Researcher: The target is the DUF7674 domain-containing protein from Sphingobacterium lactis.

Target sequence: MNINMEKVKSQGLAQYMGLRIRNLAPQLRTFYGQANPTAVMQVVVTYLRELCQQKKKRAITQVLKSVSGAYVSGDTFVRESINYLFMYSFERLGHHCSPRQWQGIMAALPLGLKEIYCKHNLH

Starting binder: MEEKIEKLIKEVEEEADNSEEANEHRKEILESQKDLIKRLDEGNGTVADFYKAVYAFYKLSGGAEDPKAFQQLVQFNDLLKQLYDKKKAEN

In silico complex, binder last:
């Protein structure tokens, strides 16, 4: 039995993320319908940075799950924007976190994103 | 199109933090980005190469945190995408 899964295309990415990260919906709405993963990922990364400074674990987890969902179901541009824009920016964030905070964030990292992180940080 | 890309990189570079650490990292970032843009300009670039070059610009802009830097990041993305699409159509 086949499950019909919709692919997240570049032009759908802003709406996909806005529906799942409700606090970002107003900012992301200006990009709805636009094929602009770079702008979407920048908005998401900026928000994630704020959440980490505020130590809001549940919201951080929701952001990570939303990005992971877009990665799993994304077209090539969506997946690579996450692979290189989101994940590298996320990895830089770790340099500004306490070791305890970062450990908690990494423990909550969805499997798909964790695999990307491991590829970037071999050895 | 290449002229517009180079101009935008120069603008972001001129606005960058002048600390000793930032200057050393900037040189490495620019060299890596130049190689990626060259691959794209030759029609040999992948979508991964495209986003690595965009990420290099993101770093040069200090993470695109203010409205001007964000606008420049989007401009860079659009120009580089036009280059990518043009060169893929030629190959």
């Amino acid at each position: 039995m086949n499950i019909n899964m919709e692919k997240v295309k570049s032009q759908g990415l802003a709406q996909y993320m806005g529906l799942r990260i409700r606090n970002l919906a107003p900012q992301l709405r200006t990009f709805y319908g636009q094929a602009n993963p770079t702008a979407v990922m920048q908005v998401v990364v900026t928000y994630l940075r704020e959440l980490c400074q505020q130590k809001k674990k549940r919201a951080i987890t929701q952001v990570l799950k939303s990005v992971s969902g877009a990665y799993v179901s994304g077209d090539t541009f969506v997946r690579e924007s996450i692979n290189y824009l989101f994940m590298y920016s996320f990895e830089r964030l770790g340099h500004h976190c306490s070791p305890r905070q970062w450990q908690g964030i990494m423990a909550a990292l969805p499997l798909g994103l964790k695999e990307i992180y491991c590829k970037h940080n071999l050895h | 199109m290449e002229e517009k890309i180079e101009k935008l990189i120069k603008e972001v570079e001129e606005e960058a933090d002048n600390s000793e650490e930032a200057n050393e990292h900037r040189k490495e970032i620019l060299e890596s980005q130049k190689d990626l843009i060259k691959r794209l300009d030759e029609g040999n670039g992948t979508v991964a190469d495209f986003y690595k070059a965009v990420y290099a610009f993101y770093k040069l802009s200090g993470g695109a945190e203010d409205p001007k830097a964000f606008q420049q990041l989007v401009q860079f993305n659009d120009l580089l995408k036009q280059l990518y699409d043009k060169k893929k159509a030629e190959n």

Modeller: Every structure and outcome here comes from prediction, with no affinity measured.

Researcher: The first step is N77R. The binder's N77, in helix 4, packs against and hydrogen-bonds to target T38. Does arginine give better affinity than the starting design has?

Modeller: No, far poorer predicted affinity. The variant has no reliable placement on the target, so I can only infer that a long, charged side chain fits badly here. The starting design remains the current lead.

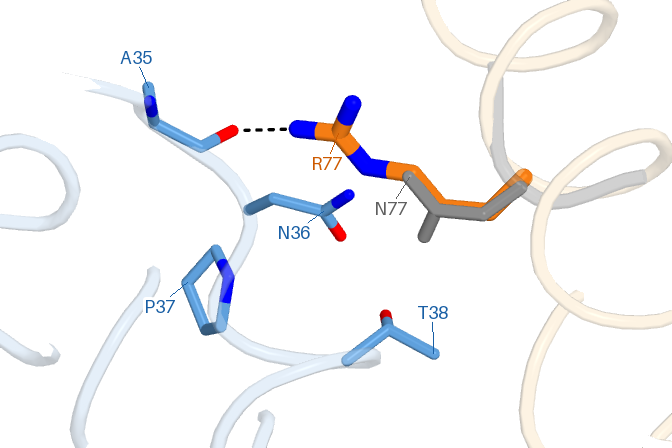
N77R beside target A35, N36, P37 and T38, with the old side chain gray, the new one orange and target residues blue. Each close-up shows one of several predicted models, with close polar atoms joined by dashes; the text goes by what most predictions agree on, which may be fewer bonds.

Researcher: The binder's A48, in helix 3, rests against target Y84. Is it correct that A48H outperforms the current lead?

Modeller: No, it is predicted to underperform. Histidine keeps that contact and hydrogen-bonds to target E80 and Y84, while binder F50 reaches target F77 and binder Y58 leaves target S89. The extra bulk may shift the helix, outweighing the new bonds.

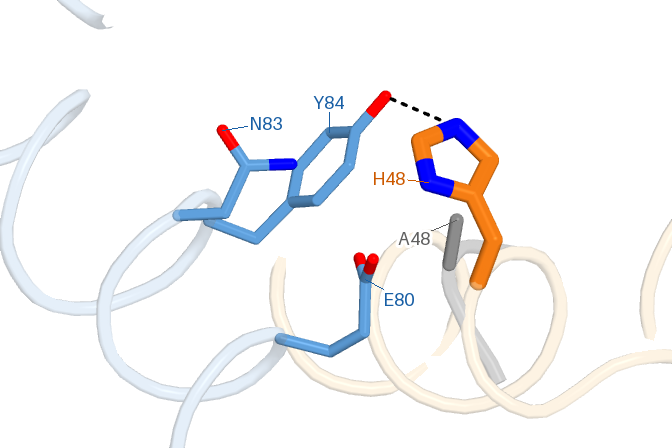
A48H with target E80, N83 and Y84.

Researcher: What happens with F70L? This helix 4 phenylalanine lies against target F31, A39, Q42 and V43.

Modeller: Predicted binding is roughly unchanged, so the lead stays. Of those partners leucine keeps only Q42, and binder Y58 loses target S89. The ring's wider reach appears dispensable.

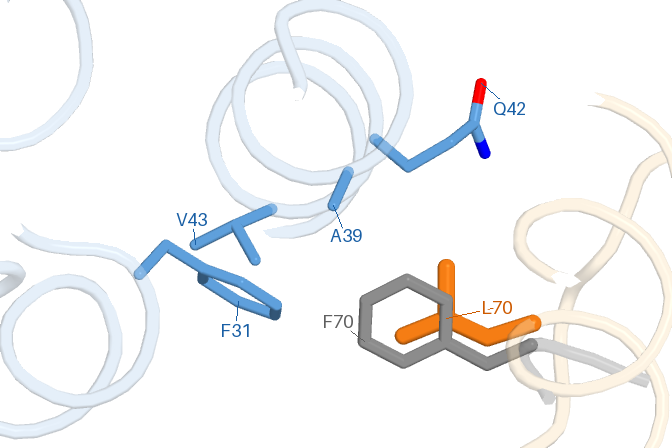
F70L with target F31, A39, Q42 and V43.

Researcher: The binder's L73, also in helix 4, packs against target T38 and Q42. Does L73F give better affinity?

Modeller: No, poorer in the prediction. Phenylalanine touches the same residues, and binder Y51 gains a hydrogen bond to the backbone of target F77. The contacts don't explain the drop, though a rigid ring may fit less comfortably than leucine.

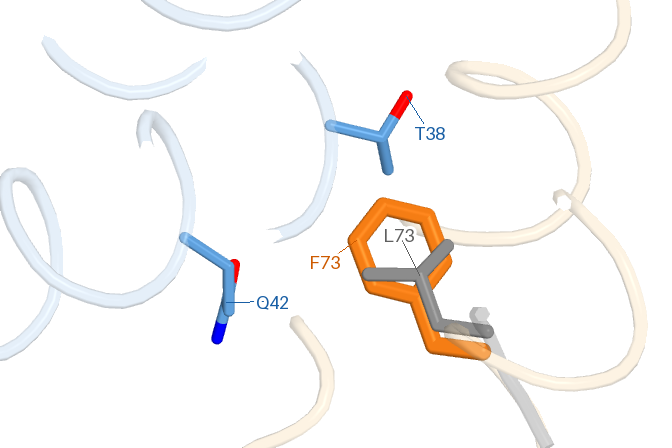
L73F with target T38 and Q42.

Researcher: Back at binder N77, with its hydrogen bond to target T38, does N77H outperform the current lead?

Modeller: It is predicted to, and it becomes the lead. Histidine keeps the T38 contacts, packs against target N36 and hydrogen-bonds to the backbone of target A35. Binder D78 bonds to target N36, and binder F50 and Y51 gain contacts with target F77, although binder Y58 loses target S89. A compact polar ring probably suits this loop and helix start better than arginine's long chain.

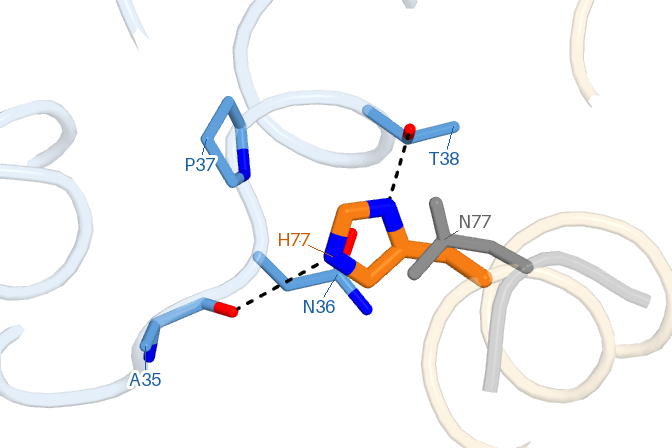
N77H with target A35, N36, P37 and T38.

Researcher: The binder's Y58, in helix 3, now packs against target Q42. What happens with Y58K?

Modeller: Modelled binding improves, and K58 is carried forward. Lysine hydrogen-bonds to target Q42 and S89. Binder E65 gains a salt bridge with target R49, while binder A64 loses its backbone bond to Q42. A flexible hydrogen-bond donor seems to serve these polar partners better than a bulky ring.

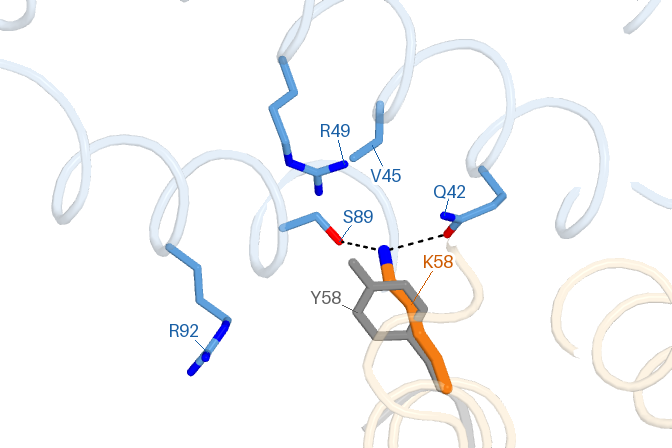
Y58K with target Q42, V45, R49, S89 and R92.

Researcher: The binder's loop residue G63 makes a backbone hydrogen bond to target Q42. Does G63D give better affinity?

Modeller: No, predicted affinity is about equal, and the lead keeps glycine. Aspartate retains the bond and adds a salt bridge with target R92. Water may compete with that pairing, leaving little net gain.

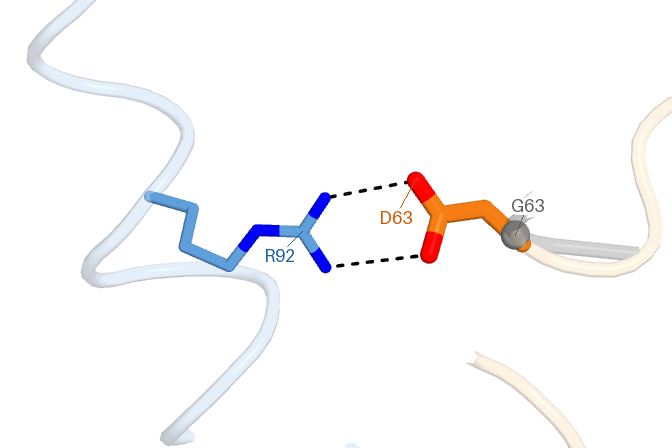
G63D with target R92.

Researcher: This step combines A48L and F50W in helix 3, where the old residues touch target Y84 and F77 respectively. Does it outperform the current lead?

Modeller: No, the prediction puts it far behind. Both keep their partners, and binder Y55 gains target Y84. However, binder Y51 loses target Y84, binder K81 loses target F77, and binder V74 loses its backbone bond to target N36. Crowding is plausible, but I can't assign it to either substitution.

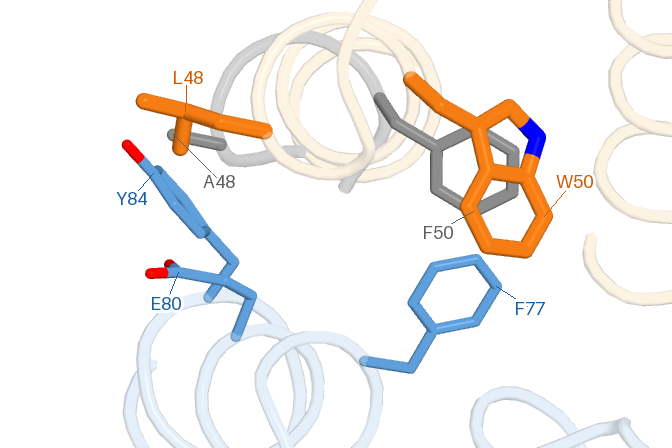
A48L and F50W with target F77, E80 and Y84.

Researcher: What happens with Y55L and F76L together? Binder Y55, in helix 3, packs against target L85 and Y88, while binder F76, in helix 4, has no lasting target contact.

Modeller: Computed binding improves, and both join the lead. L55 keeps the same partners, and L76 still has none. Binder K58 now hydrogen-bonds to the backbone of target L85, binder K59 packs against target Y88, and binder A64 regains its bond to target Q42. Smaller hydrophobic side chains may let the helices settle closer, though neither substitution can take the credit alone.

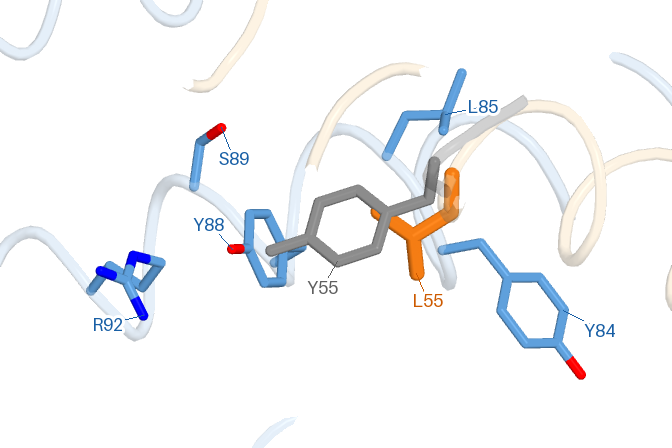
Y55L with target Y84, L85, Y88, S89 and R92.

Researcher: Binder F70 touches target F31, A39, Q42 and V43, and binder L73 touches target T38 and Q42. Does F70Y with L73V give better affinity?

Modeller: No, much poorer predicted affinity. Tyrosine keeps only Q42, and valine just grazes T38. Binder A64 stops packing against Q42, and binder E65 loses its salt bridge to target R49. F70L shed the same position 70 contacts without evident cost, so the shorter valine or the added hydroxyl may matter more, but their effects aren't separated.

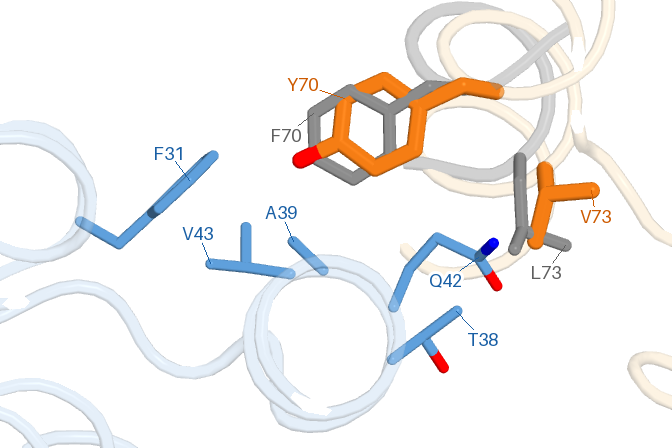
F70Y and L73V with target F31, T38, A39, Q42 and V43.

Researcher: The binder's K59, in helix 3, lies against target Y88. Does K59Q outperform the current lead?

Modeller: No, it underperforms in the model. Glutamine still touches Y88, but binder K58 loses its bond to the backbone of target L85, and binder A64 stops packing against target Q42. Lysine's length and charge may suit the aromatic ring and help hold its neighbours in place.

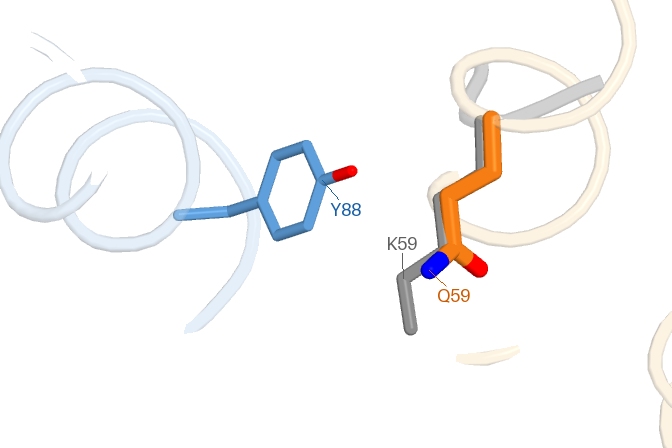
K59Q with target Y88.

Researcher: What happens with L73K, replacing the binder leucine against target T38 and Q42?

Modeller: Predicted binding gets far weaker, and no dependable bound arrangement emerges. Burying a charge there is probably costly. With the phenylalanine and valine variants, this suggests a need for leucine's size and shape as well as its hydrophobicity.

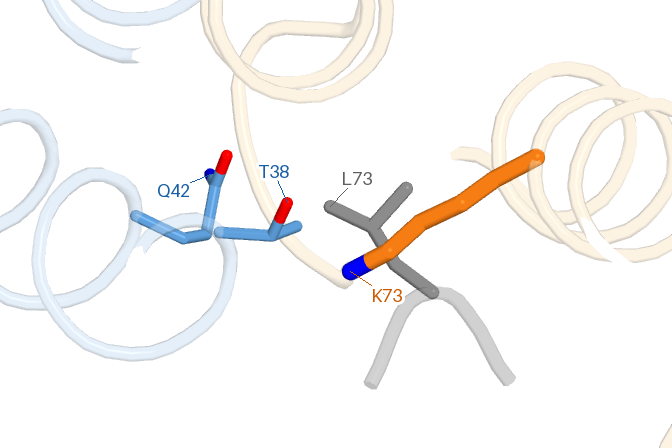
L73K, laid onto the earlier design's pose, with target T38 and Q42.

Researcher: Binder Y51, in helix 3, packs against target F77, E80, S81, Y84 and L85, and hydrogen-bonds to the F77 backbone. Does Y51F give better affinity?

Modeller: No, about equal computed affinity, so tyrosine stays. The hydrogen bond goes but the packing remains, while binder K58 gains target Y88 and binder H77 gains target P37. In this setting the ring seems to matter more than the hydroxyl.

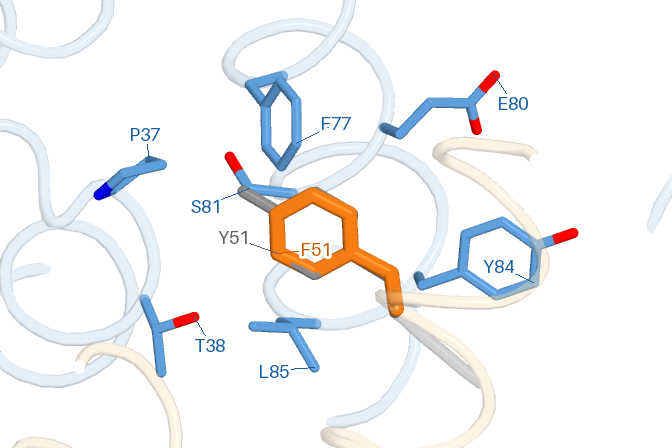
Y51F with target P37, T38, F77, E80, S81, Y84 and L85.

Researcher: The binder's E21, in helix 2, makes no persistent contact with the target. Does E21N outperform the current lead?

Modeller: No, it is predicted to do far worse, with no trustworthy docking position. Direct contacts don't explain that. Glutamate might stabilize the binder's helix or provide longer-range attraction to the target.

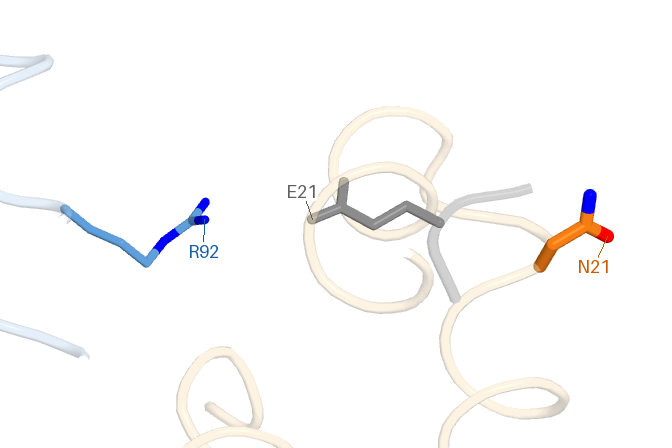
E21N, laid onto the earlier design's pose, with target R92.

Researcher: Returning to binder K59 against target Y88, what happens with K59Y?

Modeller: Modelled binding weakens. Tyrosine finds no stable contact. As with glutamine, binder K58 loses its bond to target L85 and binder A64 its packing against target Q42, and binder E65 also stops packing against target R49. Lysine again seems to support the surrounding contacts.

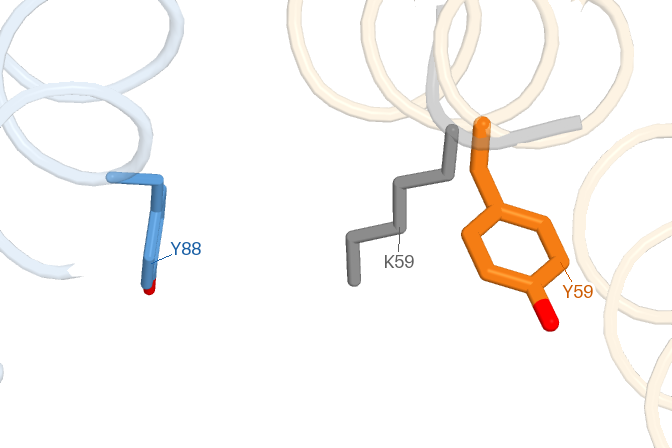
K59Y with target Y88.

Researcher: Binder F50 packs against target F77. Does F50L give better affinity?

Modeller: No, poorer predicted affinity. Leucine hardly reaches F77. Binder K58 gains target Y88, but binder A64 and E65 lose their packing against target Q42 and R49 respectively. Phenylalanine probably supplies the reach needed to meet the target's ring.

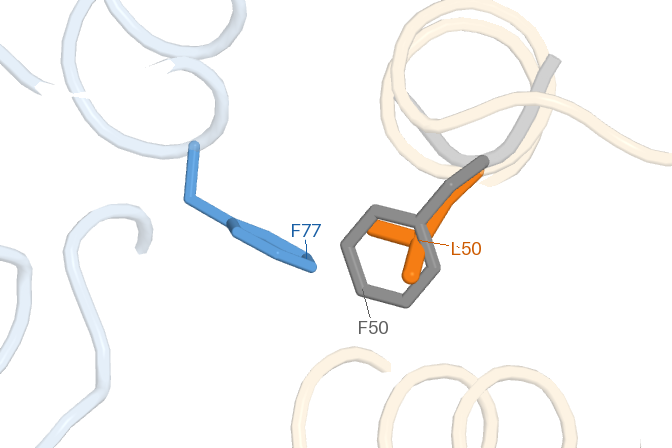
F50L with target F77.

Researcher: This step pairs Y51F with G63D. Binder Y51 packs across the target helix from F77 to L85 and bonds to the F77 backbone, while binder G63 bonds to target Q42. Does the pair outperform the current lead?

Modeller: No, it falls far short in the prediction, although each alone was about neutral, G63D in an earlier lead. F51 loses its hydrogen bond but keeps its packing and, like binder H77, gains target P37. D63 trades Q42 for a salt bridge with target R49, packing against target Y88 and a hydrogen bond to target S89. Binder K58 now packs against target L85 but loses its bond there, binder L55 loses L85, and binder A64 loses its bond to Q42. The loop may rearrange at the expense of established contacts.

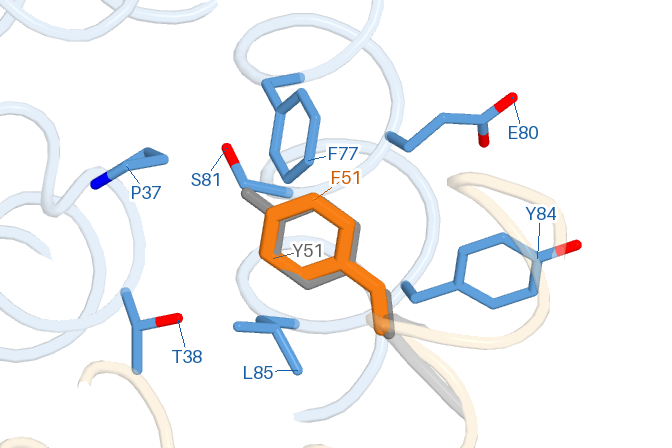
Y51F with target P37, T38, F77, E80, S81, Y84 and L85.

Researcher: Which design is best overall?

Modeller: The one carrying N77H, Y58K, Y55L and F76L. It is predicted to bind far better than the start, with a confidently modelled interface.

Final binder: MEEKIEKLIKEVEEEADNSEEANEHRKEILESQKDLIKRLDEGNGTVADFYKAVLAFKKLSGGAEDPKAFQQLVQLHDLLKQLYDKKKAEN

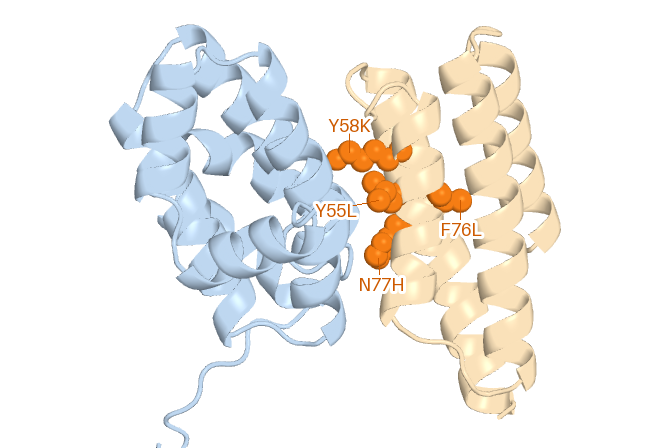
The whole final complex, with the target pale blue, the binder pale orange and side chains that differ from the start as orange spheres.

Researcher: What does this target want from a binder?

Modeller: The predictions favor hydrophobic packing from binder helix 3 across target F77, Y84, L85 and Y88. That means phenylalanine at binder position 50, an aromatic ring at 51, a small residue at 48, and leucine at 55, which was tried only together with L76. Lysine at binder 58 suits target Q42 and S89, and lysine at 59 suits target Y88. In helix 4, they favor leucine at 73 against target T38 and Q42, and histidine at 77 beside target N36 and T38, while position 70 accepts phenylalanine or leucine.

They disfavor extra bulk at binder 48, a ring at 73, long positive side chains at 73 or 77, asparagine in place of E21, and F51 combined with D63. Added hydrogen bonds or salt bridges do not reliably help, particularly when the binder's loop loses its hold on target Q42.